# Editing a minibinder against a flavodoxin domain-containing protein

The target is a flavodoxin domain-containing protein from Eubacteriales.

Target sequence: MKENIMKSIILYGSKYGTTKQYAEEFSRRTGIKVHSYTEVKNLSEYDTVIYFGSLYAGGVTGLPKTAKRLAGDGTQRLVIITVGLASPADKANADHIKESIRKQIPADIFQKADIMHLRGGIDYQKLHVTHRLMMKLFYNQLKKQPEQARSAETQAIIDTYNQTVNFVDFDSLTPVAELLHLL

Starting binder: DLEEFQELFDRFAAYFEINGEEFEEFKRMFKELAEEAEKTGDKEEAEFFKKILKFITKEFRRHKKEDILQ

This is the structural model for those sequences.
């Protein structure tokens, strides 16, 4: 039996639901238990923390709080899996996301973390009214930025506003499982 | 979930440096949602929106206080 299954945890921080879908599918494939990051306040007992987080302007949802709940002694593995609307194949996008993560968490945690990027989706017609309202406010604020200053994720939010898009591809979880030796 | 909304709102407010007029717009929107939930008899939804409204009102007061201190 693999040691990671007994001491690993999957967490998610989701706004659109597709981050949760990825985390739950990964849990189904690996047998590792999954929780919302809000449900687990102390992570010091886990060897490996696998965090699925939605990308929003300014970083990854729930990542600072999750990092603070680690033991802080350098013994834990953190795997950060971002879920965004822009293509992760774009190197400039991947570099921008990585820089955002570097600013969100302590440097010693960042240096040791594994970071992977997935592409999600959003369906404005299915959003709870509070989330739809926040996305309207995000959209209005993001459009104020000059086009050349916009990140790929910012531009993707603008381009997909009030639409239904779905780039979820569960095959993209295979490299994540390979990284963790959980085939 | 209220905690996830609070984190999202805090991040939004910090990132965009929203002002008092924008806070008033947020308050108005959630007040209307709470009133509509009460009219439809959805007590759980109404209570949720009232908790959000209380949180946003607290954040608005905090931003006003910081403005005075500067």
């Amino acid at each position: 039996m693999k040691e990671n299954i007994m001491k690993s945890i999957i967490l998610y921080g989701s706004k659109y639901g597709t981050t949760k879908q990825y985390a739950e599918e990964f849990s189904r494939r690996t047998g590792i238990k999954v929780h919302s990051y809000t449900e687990v306040k102390n992570l010091s007992e886990y060897d490996t923390v696998i965090y699925f987080g939605s990308l929003y302007a300014g970083g990854v949802t729930g990542l600072p709080k999750t990092a603070k709940r680690l033991a802080g002694d350098g013994t834990q593995r953190l795997v950060i899996i971002t879920v965004g609307l822009a293509s992760p194949a774009d190197k400039a996008n991947a570099d921008h996301i990585k820089e955002s993560i570097r600013k969100q968490i302590p440097a010693d945690i960042f240096q040791k973390a594994d970071i992977m990027h997935l592409r999600g989706g959003i369906d404005y017609q299915k959003l709870h009214v509070t989330h739809r309202l926040m996305m309207k406010l995000f959209y209005n604020q993001l459009k104020k930025q000059p086009e050349q200053a916009r990140s790929a994720e910012t531009q993707a939010i603008i381009d997909t506003y009030n639409q239904t898009v779905n780039f979820v591809d569960f095959d993209s979880l295979t490299p994540v499982a390979e990284l963790l030796h959980l085939l | 979930d209220l905690e996830e909304f609070q984190e999202l709102f805090d991040r939004f407010a910090a990132y965009f440096e929203i002002n008092g007029e924008e806070f008033e717009e947020f308050k108005r929107m959630f007040k209307e949602l709470a009133e509509e939930a009460e009219k439809t008899g959805d007590k759980e939804e109404a209570e949720f929106f009232k908790k959000i409204l209380k949180f946003i009102t607290k954040e608005f007061r905090r931003h006003k206080k910081e403005d005075i201190l500067q």

All structures and outcomes here are computed, not measured, and real binding may differ.

## F16I

Evaluate F16I: better binder, worse binder, or equivalent? Predicted to be about equivalent. The binder settles into no reliable pose with either side chain at this loop position, and the starting sequence remains the working design.

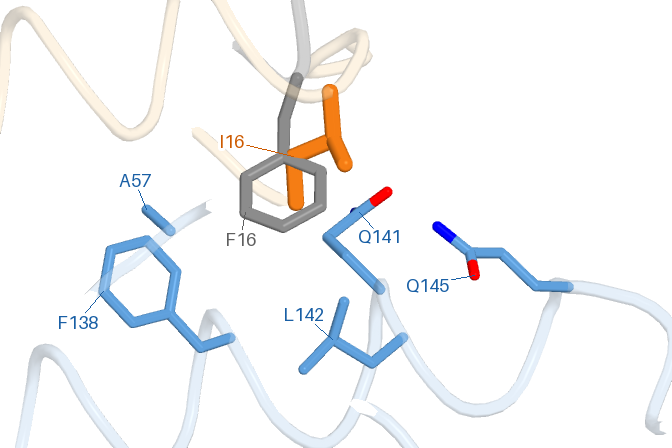
F16I beside target A57, F138, Q141 and L142, with the old side chain gray, the new one orange and target residues blue. Only one of the repeated predictions is pictured each time, with dashes for its possible hydrogen bonds; the text goes by what most predictions agree on, which may be fewer bonds.

## E7Q, Y15I and E22H

Briefly: E7Q, Y15I and E22H, and binding? Predicted to impair it. The candidate removes two acids and an aromatic ring from the binder's first two helices, but neither design docks convincingly, so contacts cannot explain the decline.

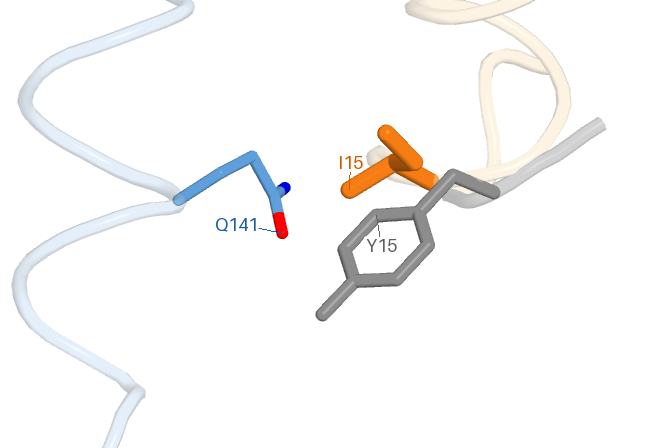
Y15I beside target Q141.

## D1S, E7V and F16I

If the binder carried D1S, E7V and F16I, would its binding get stronger? No, it is expected to weaken. Again there is no dependable pose. F16I alone changes little, which casts suspicion on losing the two acids, or on the combination.

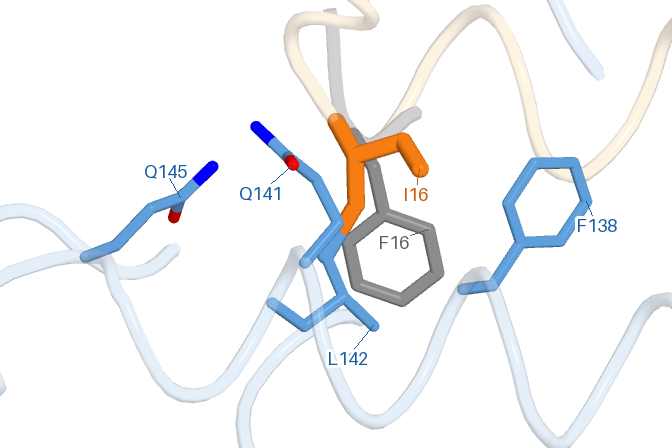
F16I beside target F138, Q141, L142 and Q145.

## M29E

Is M29E a neutral change for binding? No, it is predicted to be highly beneficial. A well-defined pose appears, with E29 in the binder's second helix lying against target L133 and forming a salt bridge with K136. Glutamate plausibly suits this spot because its carbons can meet the leucine while its charge reaches the lysine. This candidate becomes the working design.

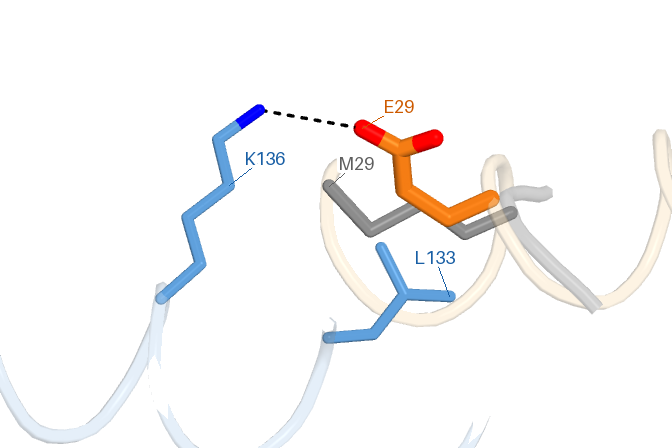
M29E beside target L133 and K136.

## F12G, F16I and F26A

Classify the F12G, F16I and F26A candidate as affinity-enhancing, affinity-reducing, or neutral. Strongly affinity-reducing, by prediction. In the working design, these three rings together cover target L133, M134, L137, F138, Q141 and L142. Smaller side chains probably leave this largely hydrophobic surface poorly filled, and the pose becomes uncertain.

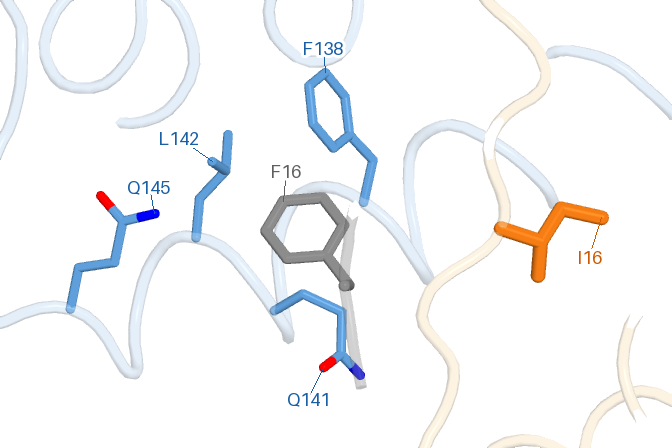
F16I beside target F138, Q141, L142 and Q145.

## L8V, E17A and F48M

Evaluate L8V, E17A and F48M: better binder, worse binder, or equivalent? Predicted to be much worse. Before the edits, binder L8 rests on target Y56, F48 rests on T130, and E17 grazes Q141. Afterward no pose is reliable. Valine may be too short at position 8, but no edit can be singled out.

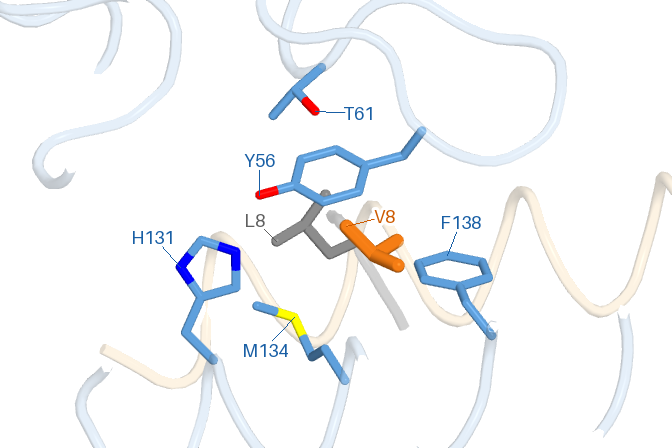
L8V beside target Y56, T61, M134 and F138.

## L8I

Briefly: L8I and binding? Essentially no predicted effect. Isoleucine in the binder's first helix keeps leucine's contact with target Y56 and adds T61 and M134. The wider reach brings no clear gain, and the working design keeps L8.

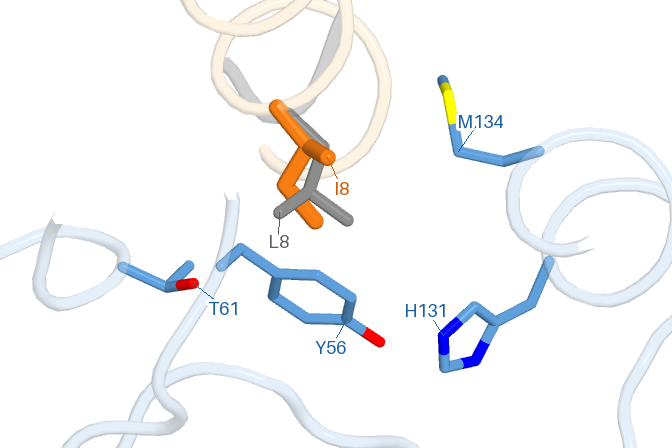
L8I beside target Y56, T61 and M134.

## F30L

If the binder carried F30L, would its binding get stronger? No, it is expected to weaken sharply. F30 in the binder's second helix lies against target T130 and L133, and with leucine the pose is no longer trustworthy. Hydrophobicity alone seems insufficient, so the ring's size or flat shape probably matters.

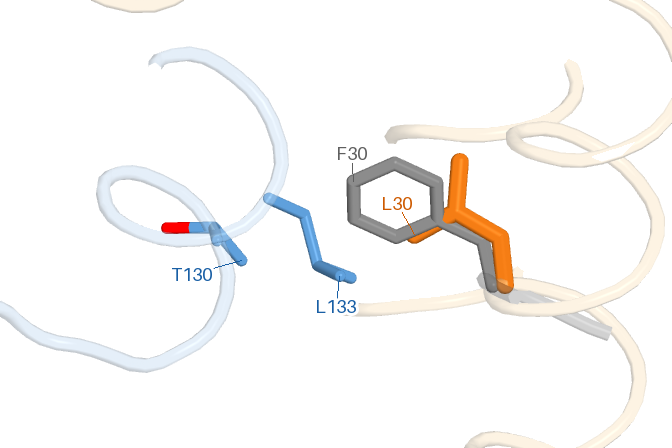
F30L beside target T130 and L133.

## F12T, I18K and F26Y

Are F12T, I18K and F26Y together neutral for binding? No, they are predicted to be very detrimental. Binder F12 and F26 share target M134 and L137, while I18 brushes L137 and Q141. Each edit brings polarity toward this oily patch, which may explain why the candidate has no dependable pose.

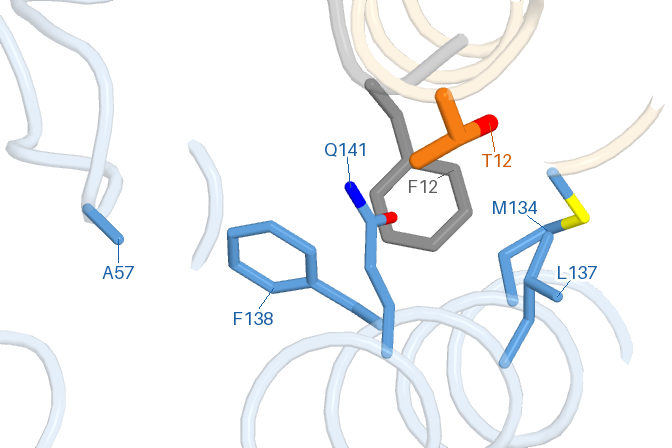
F12T beside target M134, L137, F138 and Q141.

## E3Y, F5Y and L33I

Classify the E3Y, F5Y and L33I candidate as affinity-enhancing, affinity-reducing, or neutral. Predicted to be strongly affinity-reducing. Binder E3 forms salt bridges with target K41, K65 and R69, which uncharged tyrosine cannot replace. F5 meets target T130 and M134, and L33 meets V129. The pose becomes uncertain, and any of the edits may contribute.

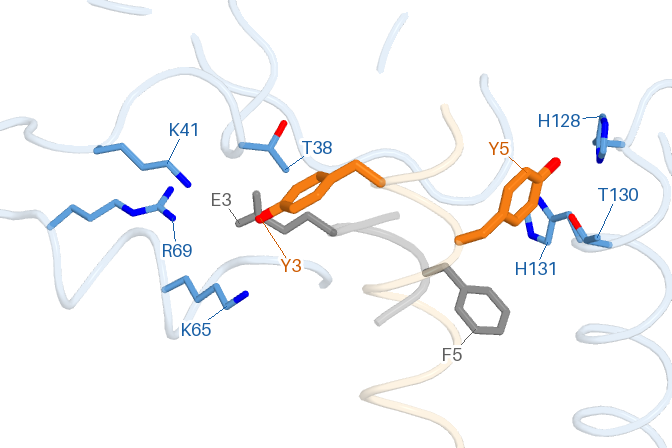
E3Y and F5Y beside target K41, K65, R69 and T130.

## L8I, R11S and R28K

Evaluate L8I, R11S and R28K: better binder, worse binder, or equivalent? A better binder, by prediction. Binder I8 extends from target Y56 to T61, M134 and F138. R11 hydrogen-bonds to the target's Y56 backbone, whereas the shorter S11 bonds to that of G58. Position 28 makes no lasting contact either way.

Since L8I alone is neutral, the gain presumably needs at least one other edit, perhaps serine fitting closer to the target loop. All three enter the working design.

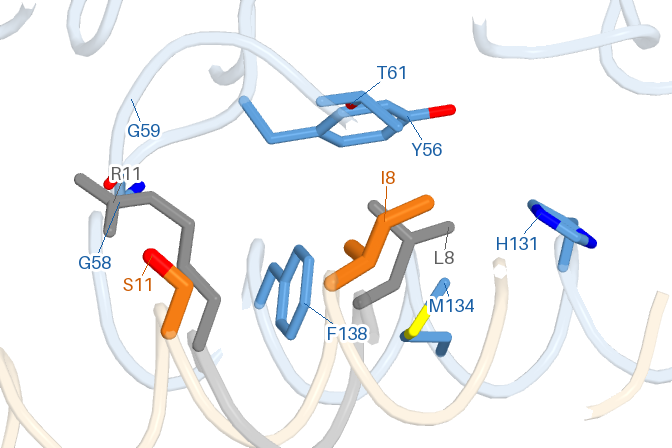
L8I and R11S beside target Y56, G58, T61, M134 and F138.

## E3Y, E17D and E29F

Briefly: E3Y, E17D and E29F, and binding? Predicted to impair it severely. Binder E3 loses the charge that pairs with target K41, K65 and R69. E29, here touching only L133, becomes a bulky ring, and E17, which skims Q141, is shortened. No reliable pose remains, plausibly because acids are lost near positive target residues.

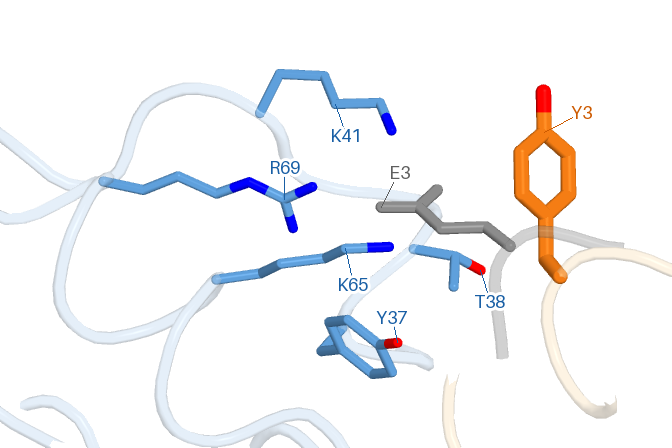
E3Y beside target K41, K65 and R69.

## A13L, G20T and F48H

If the binder carried A13L, G20T and F48H, would its binding get stronger? Yes, it is expected to. Binder positions 13 and 20 make no lasting target contact before or after, and H48 only grazes target T130, where F48 rests firmly. These contacts do not explain the gain.

Elsewhere, binder F9 and F12 gain contact with target M134, and F12 with L137, though F12 leaves A57 and L142 and D1 loses a salt bridge to target K15. The edits may act indirectly, by adjusting the helices. All three join the working design.

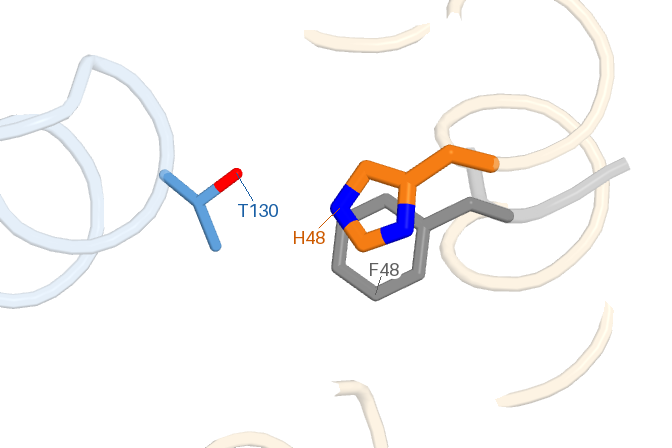
F48H beside target T130.

## E7R, L33D and I52V

Are E7R, L33D and I52V together neutral for binding? No, they are predicted to be highly detrimental. Binder E7 hydrogen-bonds to target Y37 and pairs with K65, which would likely repel arginine. L33D puts a charge where leucine meets target V129, while I52 only brushes T130. The candidate has no convincing pose.

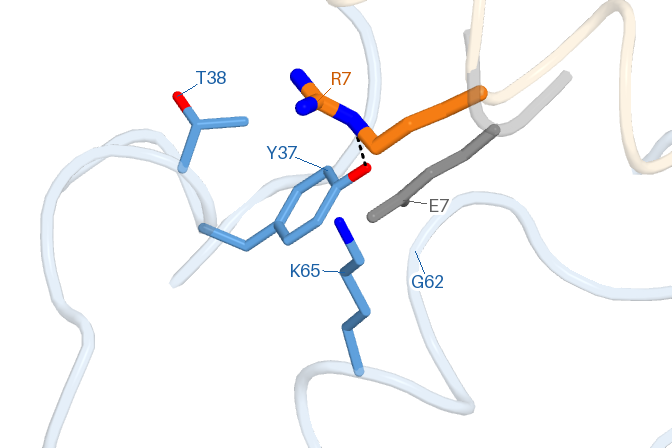
E7R beside target Y37 and K65.

## E3Y, L33I and I52E

Classify the E3Y, L33I and I52E candidate as affinity-enhancing, affinity-reducing, or neutral. Strongly affinity-reducing in the prediction, although a pose survives. Binder Y3 hydrogen-bonds to target K65 and R69, but E3's salt bridges are gone. I33 keeps target V129 and adds L133, and position 52 still skims T130. The lost charge pairing is a plausible cause, though E52 might also unsettle the binder's fold. The working design stands.

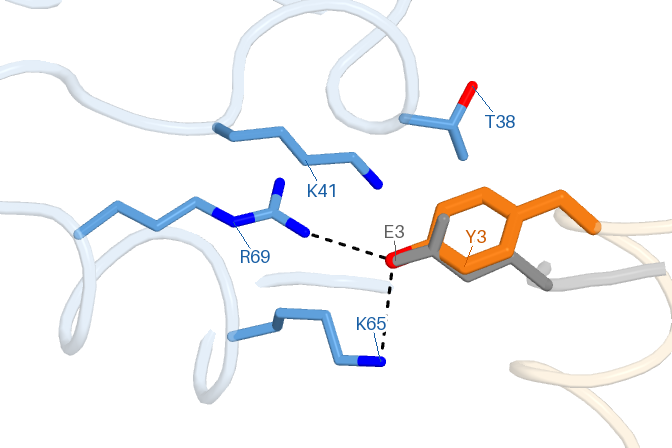
E3Y beside target T38, K41, K65 and R69.

## What the predictions favor

The best design carries L8I, R11S, A13L, G20T, R28K, M29E and F48H, and is predicted to bind far better than the start.

Final binder: DLEEFQEIFDSFLAYFEINTEEFEEFKKEFKELAEEAEKTGDKEEAEHFKKILKFITKEFRRHKKEDILQ

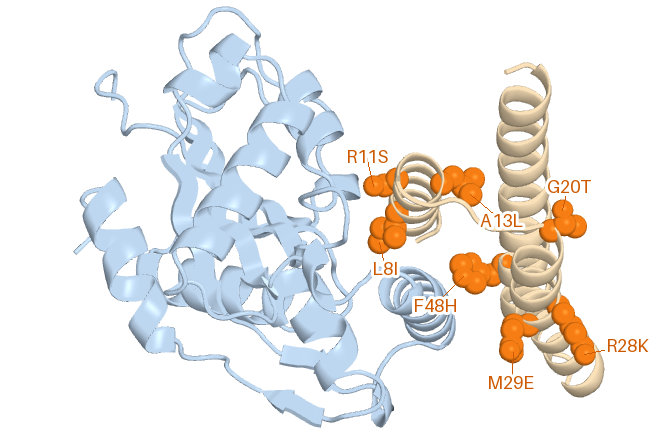
The final complex, with the target pale blue, the binder pale orange and side chains differing from the start as orange spheres.

The predictions favor large hydrophobic side chains along the target helix bearing T130, L133, M134, L137 and F138. Binder F5, F9, F12, F16, F26 and F30 supply them, with leucine or isoleucine at position 8 against target Y56, and L33 against V129.

Around that patch, they favor acids facing the target's positive charges: binder E3 toward K41, K65 and R69, E7 toward K65, E22 toward K144, and E29 toward K136. Binder E4 adds hydrogen bonds to target S14 and the K15 backbone.

The edits to avoid are those that shrink the interface rings, add polarity over the oily patch, or remove or reverse those acids. Only the benefit of M29E and the cost of F30L are isolated by single edits, so the other preferences are more tentative.